# Questions at the Interface: Mutations in a Minibinder Against a Transcriptional Regulator Domain

The target is a transcriptional regulator domain protein from the Acinetobacter calcoaceticus/baumannii complex.

Target sequence: MGSLYEYFKNKEEIYDAMNHYFVSEILDMIKELTPTILELELEPVIEMIFYTFSDLLKKNNDRYLTVLRYAGELQYDKYIPKIEQALMEVIMKYMMHNPKYLKINNLPVITYICINSGIFNVARHLILPNPFISFDEMVQGLTTMIMSYINTEMAKSEDQS

Starting binder sequence: RRRARRRIRRILRRLARRRRRRRGHHGHHDDDDMDIIANLAFFLYFLVNGGFPSISPSTMERLLDLLAEIVDSEDFDEDLINRFIELFRRVL

Here is the predicted structure of the unmutated complex.
Amino acid sequence: MGSLYEYFKNKEEIYDAMNHYFVSEILDMIKELTPTILELELEPVIEMIFYTFSDLLKKNNDRYLTVLRYAGELQYDKYIPKIEQALMEVIMKYMMHNPKYLKINNLPVITYICINSGIFNVARHLILPNPFISFDEMVQGLTTMIMSYINTEMAKSEDQS
Amino acid sequence: RRRARRRIRRILRRLARRRRRRRGHHGHHDDDDMDIIANLAFFLYFLVNGGFPSISPSTMERLLDLLAEIVDSEDFDEDLINRFIELFRRVL
């Protein structure tokens, strides 16, 4: 006695559980990285985060690609903010350990743009079956963009001081 | 609780008024100092609104007290800022 609604509901519940597990592994990865990154320069930190995420996805085969491809509006609103919060926590820890960055002008804007751009580009690259650029090329481009933005805002602060 | 959210919003409004005043008069080292304070306030705002239940109410109140004192100081008080950073590190 199954109905189309019961089938569809159970499929949504399965994807929700897979998303929850996937996000939990990302959050654990971020926590495990944090002690290592506090002493590093910023550019290696950005690259390390991206490549550690890549390694996590490779270990789990294509299971997480299935999750990303079927993630609906409901699951996006539920889980992406948790990743945003975890990345913001890493940024706060890094900045408190490296206070020279606390003088950056417009830090709330920079962090918002960089976090959301990073999440979107990684997710988009993983969903596409034949992406135009390699993961390495995408990481290098994002890292350059983020570092250029930060260096520009640091230079503005120094000029204004 | 909702008390911490009210307190941080009040501190942010006071900081915004202070920043407008300084923009109108001098722009030298004061801009760097105000950016540091604004960024610390942003981080505490994020912490208050991010739902970190592991932070005790007394620790949150201590962070809010320090930030209020930093914002209320006419001069850039490096000792207060360092104490805020140290306490913030322990929370994270």

Every structure and effect described here is computed, not measured, and real binding may differ.

## p.Asp35Ala

Q: The parent in this round is the starting design. Asp35 sits on the binder's helix 2, where it packs against the target's Lys103 without a recorded hydrogen bond. What happens when p.Asp35Ala replaces the charged side chain with a small, nonpolar one?

A: The mutation is predicted to be advantageous, and it is carried forward. Ala35 still packs against the target's Lys103, so the contact survives the loss of the acid. A likely reason is that a buried or half-buried charge is costly to strip of water, and alanine avoids that cost.

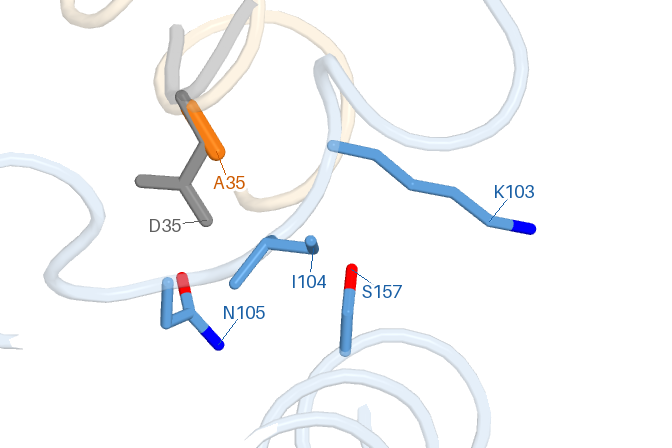
Close-up of p.Asp35Ala, with the old side chain in gray, the new one in orange, and target residues Lys103, Ile104, Asn105 and Ser157 in blue. Each close-up shows one of several predicted models, with close polar atoms joined by dashes; a bond that most other predictions lack is treated as absent in the text.

## p.Asp32Ala with p.Phe88Met

Q: The parent now carries Ala35. Two mutations arrive together. Asp32, near the start of helix 2, hydrogen-bonds to the target's Ser157. Phe88, on the binder's helix 4, packs against the target's Met92 and Met96. What do p.Asp32Ala and p.Phe88Met do as a pair?

A: The pair is expected to be a stronger binder, and both mutations join the parent. Ala32 gives up the hydrogen bond but still packs on the target's Ser157. The binder's new Met88 keeps Met96 and loses Met92, while the unchanged Arg89 gains packing on the target's His97. One possible reason is that removing Asp32 eases repulsion with the target's acidic Glu158 and Asp159 nearby. The round cannot say which mutation helps, or whether both do.

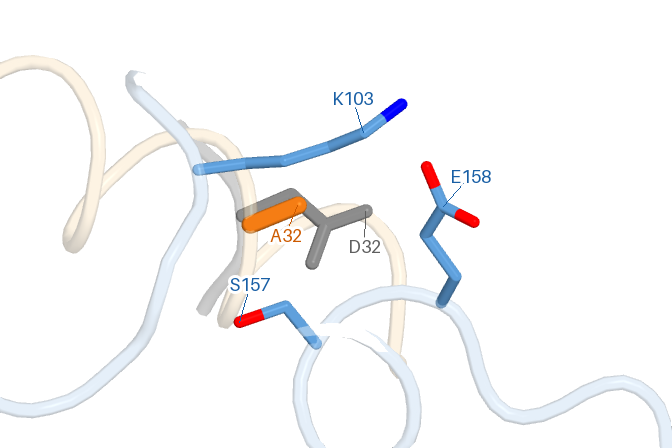
Close-up of p.Asp32Ala, with target residues Lys103, Ser157 and Glu158.

## p.Asp30Thr

Q: The parent now has Ala32, Ala35 and Met88. Asp30, at the beginning of helix 2, has no steady contact with the target. Does p.Asp30Thr, which swaps a charge for a smaller polar group, change anything?

A: It is predicted to be tolerated, with affinity about the same, so the parent stays as it is. Thr30 packs on the target's Gln160, but Ala32 no longer packs on Ser157. One small contact appears as another goes, which may be why the balance hardly moves.

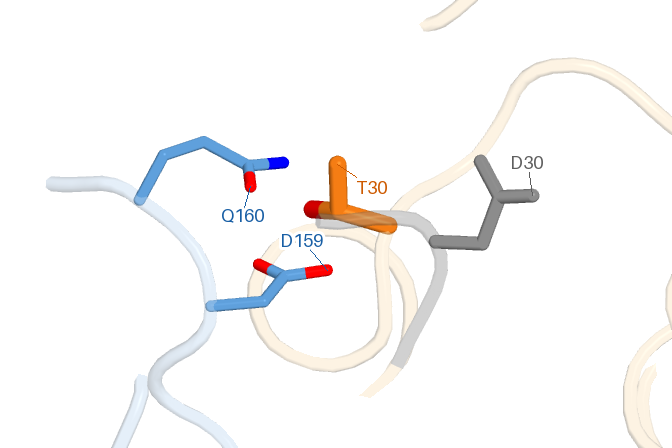
Close-up of p.Asp30Thr, with target residues Asp159 and Gln160.

## p.Asp31Glu

Q: Next door, Asp31 also lacks a steady contact with the target. p.Asp31Glu keeps the negative charge and lengthens the side chain. Is the extra reach worth anything?

A: Predicted affinity is about the same, and the parent is unchanged. Glu31 only just reaches the target's Ser157. With the charge conserved and so little contact added, a neutral result is unsurprising.

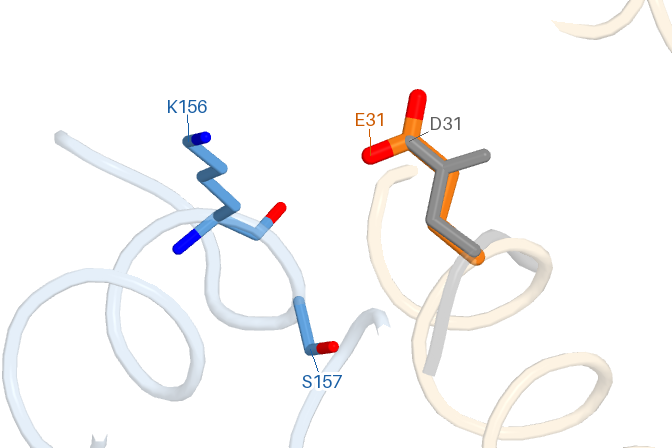
Close-up of p.Asp31Glu, with target residues Lys156 and Ser157.

## p.Val91Ala with p.Leu92Ile

Q: The end of the binder's chain comes next. Val91, on helix 4, makes no steady target contact. Leu92, the last residue, packs on the target's Met92 and Lys93, and its backbone hydrogen-bonds to Lys93. What follows from p.Val91Ala and p.Leu92Ile together?

A: The double mutant is expected to bind about as well as the parent, which is kept. Ala91 still touches nothing steadily. Ile92 holds both old packing partners and the backbone hydrogen bond, and adds the target's Met96. Elsewhere, Phe46 and Phe52 gain contacts around the target's Glu89 and Lys93, while Leu40 loses Met96. Leucine and isoleucine are similar in size and greasiness, which may explain the small effect.

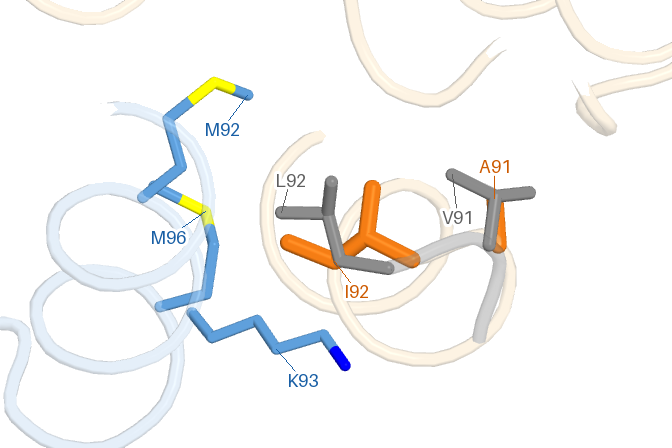
Close-up of p.Val91Ala and p.Leu92Ile, with target residues Met92, Lys93 and Met96.

## p.Asp31Glu with p.Glu69Ile

Q: p.Asp31Glu returns, now beside p.Glu69Ile. Neither original residue has a steady target contact, and Glu69 lies on the binder's helix 3. Can this pair shift the prediction?

A: The pair is predicted to be tolerated, no better and no worse than the parent, which remains. Glu31 packs on the target's Ser157 this time, and Ile69 still makes no steady contact. Position 69 has no direct part in the interface, so trading its charge for a greasy side chain has little obvious route to affecting binding.

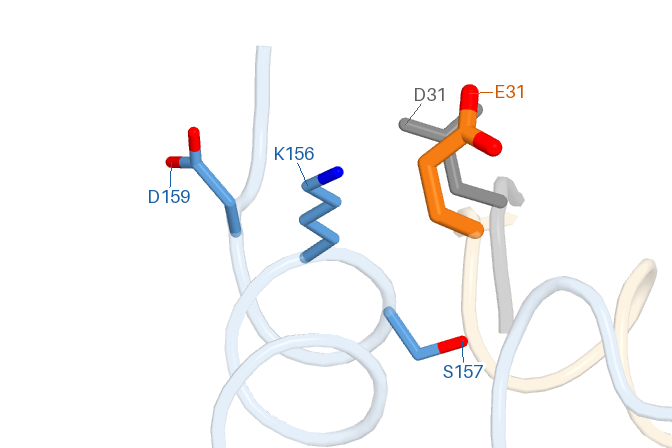
Close-up of p.Asp31Glu, with target residues Lys156, Ser157 and Asp159.

## p.Asp77Asn

Q: Asp77 sits in a loop of the binder, without a steady target contact. p.Asp77Asn removes its charge and keeps nearly the same size. Does the target notice?

A: Apparently not: predicted affinity is about the same, and the parent stands. Asn77 makes no steady contact either. A charge this remote probably matters little to the interface.

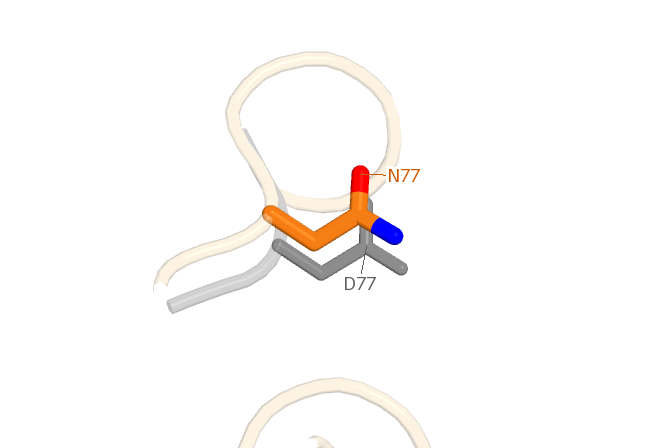
Close-up of p.Asp77Asn, with no target residue close enough to be drawn.

## p.Asp31Glu with p.Ile36Thr

Q: p.Asp31Glu appears again, this time with p.Ile36Thr. Asp31 has no steady target contact, but Ile36, on helix 2, packs on the target's Leu102 and Lys103. What does it cost to put a smaller, more polar residue there?

A: Little, it seems. The double mutant is expected to be neither a stronger nor a weaker binder, and the parent carries on. Thr36 keeps Leu102 but loses Lys103. Glu31 packs on the target's Gln160, and His28 gains hydrogen bonds to the backbone of Gln160 and Ser161, along with packing on Gln160. Those gains may offset the contact lost at position 36, though this pair alone cannot show it.

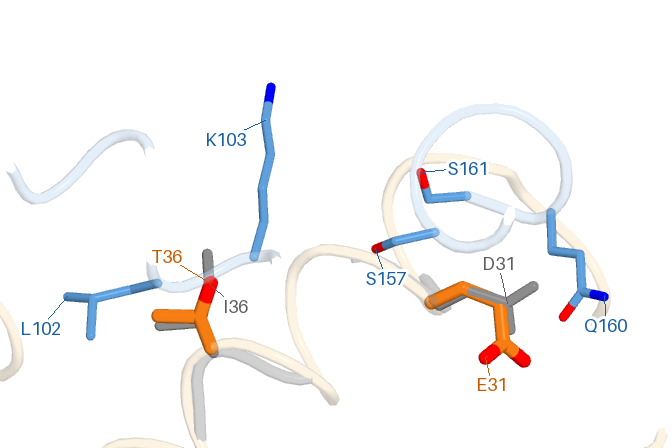
Close-up of p.Asp31Glu and p.Ile36Thr, with target residues Leu102, Lys103, Ser157, Gln160 and Ser161.

## p.Asp30Thr with p.Leu80Ala

Q: p.Asp30Thr is tried again, combined with p.Leu80Ala on helix 4. Neither Asp30 nor Leu80 has a steady target contact. Does trimming Leu80 alter the picture?

A: The combination is predicted to be tolerated, leaving the parent in place. Thr30 now packs on the target's Ser161 rather than Gln160, Asp31 picks up Gln160, and Ala80 touches nothing steadily. The contacts with the end of the target's chain change from model to model, so they are weak evidence for any gain.

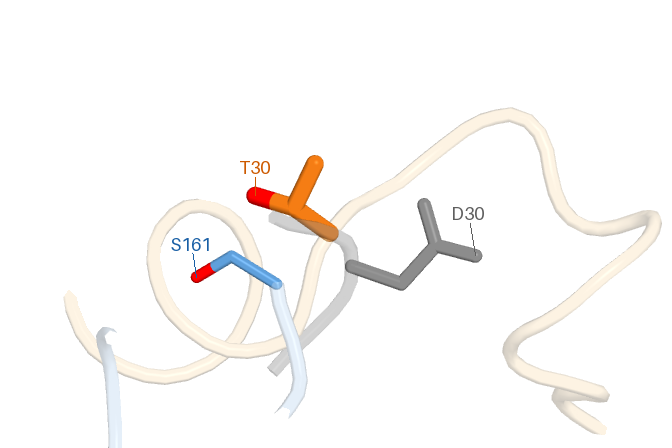
Close-up of p.Asp30Thr, with target residue Ser161.

## p.Leu92Ile

Q: Now p.Leu92Ile stands alone. In the parent, Leu92 packs on the target's Met92 and Lys93 and hydrogen-bonds to Lys93 through its backbone. Does isoleucine do better without p.Val91Ala beside it?

A: It is expected to perform about the same as the parent, which is retained. Ile92 packs on Met92, Lys93 and Met96, but the backbone hydrogen bond is not seen here. Phe46 gains the target's Glu89 and Phe52 gains Lys93. The extra packing and the missing hydrogen bond may roughly cancel.

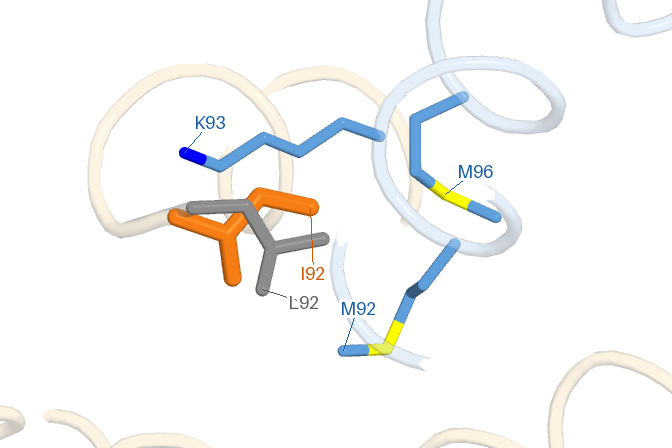
Close-up of p.Leu92Ile, with target residues Met92, Lys93 and Met96.

## p.Val91Ala

Q: The other half of that earlier pair gets its own round. Val91 has no steady target contact. What does p.Val91Ala do alone?

A: Predicted affinity stays level, and so does the parent. Ala91 makes no steady contact, while Ala32, far along the chain, loses its packing on the target's Ser157. The contacts give no clear link between those two changes. A smaller side chain at a position that misses the target is simply tolerated.

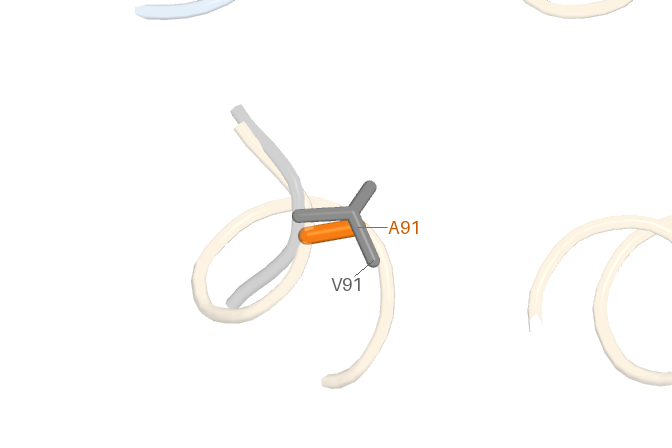
Close-up of p.Val91Ala, with no target residue close enough to be drawn.

## p.Arg22His

Q: Arg22 belongs to the arginine-rich helix 1 of the binder and has no steady target contact. Is p.Arg22His felt at the interface?

A: The mutation is predicted to be tolerated, and the parent does not change. His22 also lacks a steady contact. One arginine fewer, among many and away from the target, would be expected to matter little.

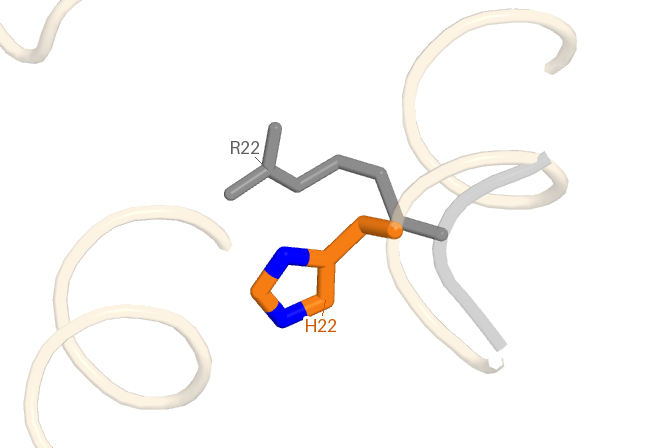
Close-up of p.Arg22His, with no target residue close enough to be drawn.

## p.Phe42Pro with p.Phe46Leu

Q: Two aromatic residues on helix 2 change at once. Phe42 packs on the target's Met88 and Pro108; Phe46 packs on the target's Gln85, Met88 and Met92. What do p.Phe42Pro and p.Phe46Leu do together?

A: The pair is predicted to be severely damaging, a far weaker binder than the parent, which is kept. Pro42 holds only Pro108, Leu46 holds only Met88, and the binder shifts on the target. Asn39 gains contacts at Leu107 and Pro108, but Ala32, Leu40 and Phe43 each lose one. Proline disrupts helices, and two large aromatic surfaces disappear, so either could contribute. The pair does not separate them.

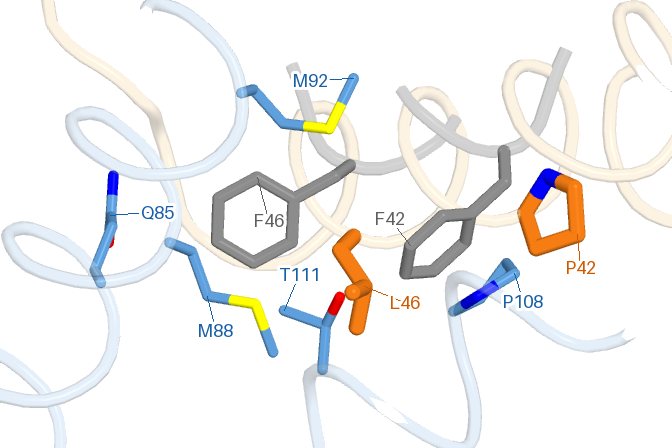
Close-up of p.Phe42Pro and p.Phe46Leu, with target residues Gln85, Met88, Met92, Pro108 and Thr111.

## p.Phe52Ala with p.Leu92Ile

Q: Phe52, in the loop after helix 2, packs on the target's Glu89. Leu92 packs on Met92 and Lys93, with its backbone hydrogen bond to Lys93. What happens when p.Phe52Ala joins p.Leu92Ile?

A: The double mutant is predicted to bind about as strongly as the parent, which stays. Ala52 scarcely meets Glu89, while Ile92 keeps its old contacts and adds Met96. Phe46 also gains Glu89, Phe43 gains the target's Ile91, and the binder's Met88 gains the target's Met92. These gains may make up for the lost aromatic ring.

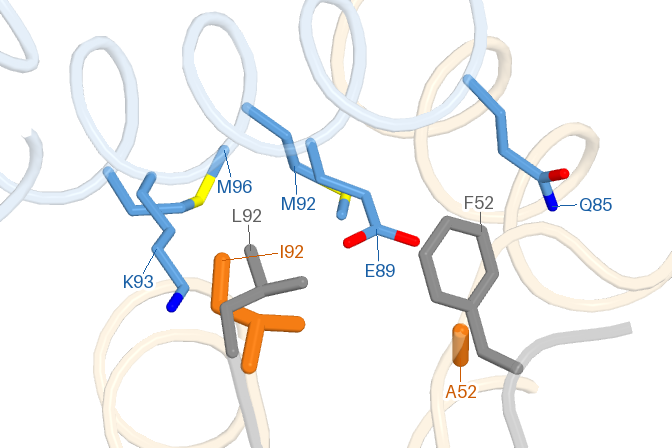
Close-up of p.Phe52Ala and p.Leu92Ile, with target residues Gln85, Glu89, Met92, Lys93 and Met96.

## p.Ile36Thr

Q: p.Ile36Thr is now isolated from p.Asp31Glu. Ile36 packs on the target's Leu102 and Lys103. Without Glu31, does threonine still pass?

A: It does: the mutation is predicted to be tolerated, with no change of parent. Thr36 keeps Leu102 and loses Lys103, and no contacts appear elsewhere to compensate. The retained packing on Leu102 may be enough at this position.

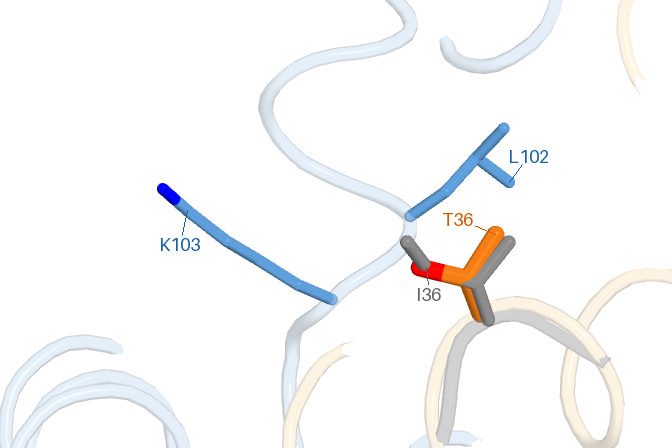
Close-up of p.Ile36Thr, with target residues Leu102 and Lys103.

## p.Phe46Met

Q: Position 46 is revisited by itself. Phe46 packs on the target's Gln85, Met88 and Met92. Can p.Phe46Met, flexible and greasy but not aromatic, stand in?

A: Predicted affinity is about the same, so the parent holds. Met46 keeps only the target's Met88, yet the loss of the other two contacts shows no clear penalty. A large nonpolar side chain may suffice here. This makes p.Phe42Pro the likelier source of the earlier damage, although leucine at 46 was never tested alone.

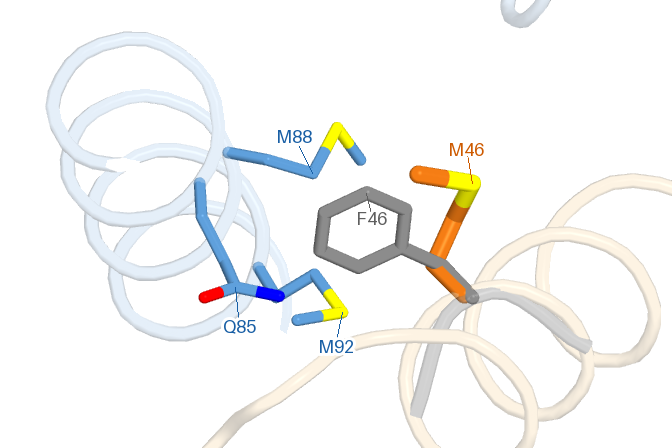
Close-up of p.Phe46Met, with target residues Gln85, Met88 and Met92.

## The Design That Remains

The overall best is the parent left by the second round: the starting design with p.Asp35Ala, p.Asp32Ala and p.Phe88Met. It is predicted to be a far stronger binder than the start.

Final binder sequence: RRRARRRIRRILRRLARRRRRRRGHHGHHDDADMAIIANLAFFLYFLVNGGFPSISPSTMERLLDLLAEIVDSEDFDEDLINRFIELMRRVL

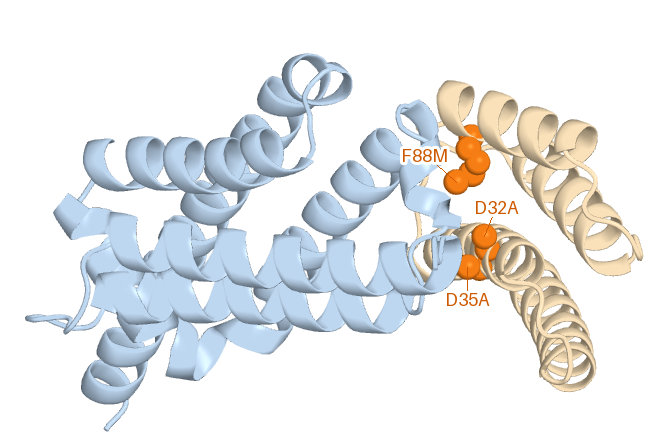
The whole final complex, with the target in pale blue, the binder in pale orange, and the side chains that differ from the start as orange spheres.

## What This Target Wants From a Binder

The predictions favor a greasy helix 2 laid against the target's methionines and leucines. Phe43 is its center, packing on Met88, Met92, Met95, Met96, Leu102 and Leu107, with Leu40, Phe42 and Phe46 around it. Position 46 appears to need bulk and greasiness more than an aromatic ring, since methionine is tolerated. Position 36 accepts isoleucine or threonine.

Polar side chains earn a place where they meet exposed backbone: Asn39 hydrogen-bonds to the backbone of the target's Leu102 and Ile104, and Arg89 to that of Met96. These two, like Phe43 and Leu40, were never mutated, so their importance is inferred from contacts alone.

On helix 4 and at the chain's end, nonpolar residues suit the site. Ile85 and Met88 pack on Met96, and position 92 takes leucine or isoleucine equally well. Position 52 tolerates alanine, at least beside Ile92.

As for what to avoid, the predictions favor alanine over aspartate at position 35, and probably at 32, where p.Phe88Met came along too. Acids at 30 and 31 seem harmless. Proline at 42 is best avoided, with the caution that it was tested only alongside p.Phe46Leu. Changes at 22, 69, 77, 80 and 91, which do not touch the target, are expected to do little for binding.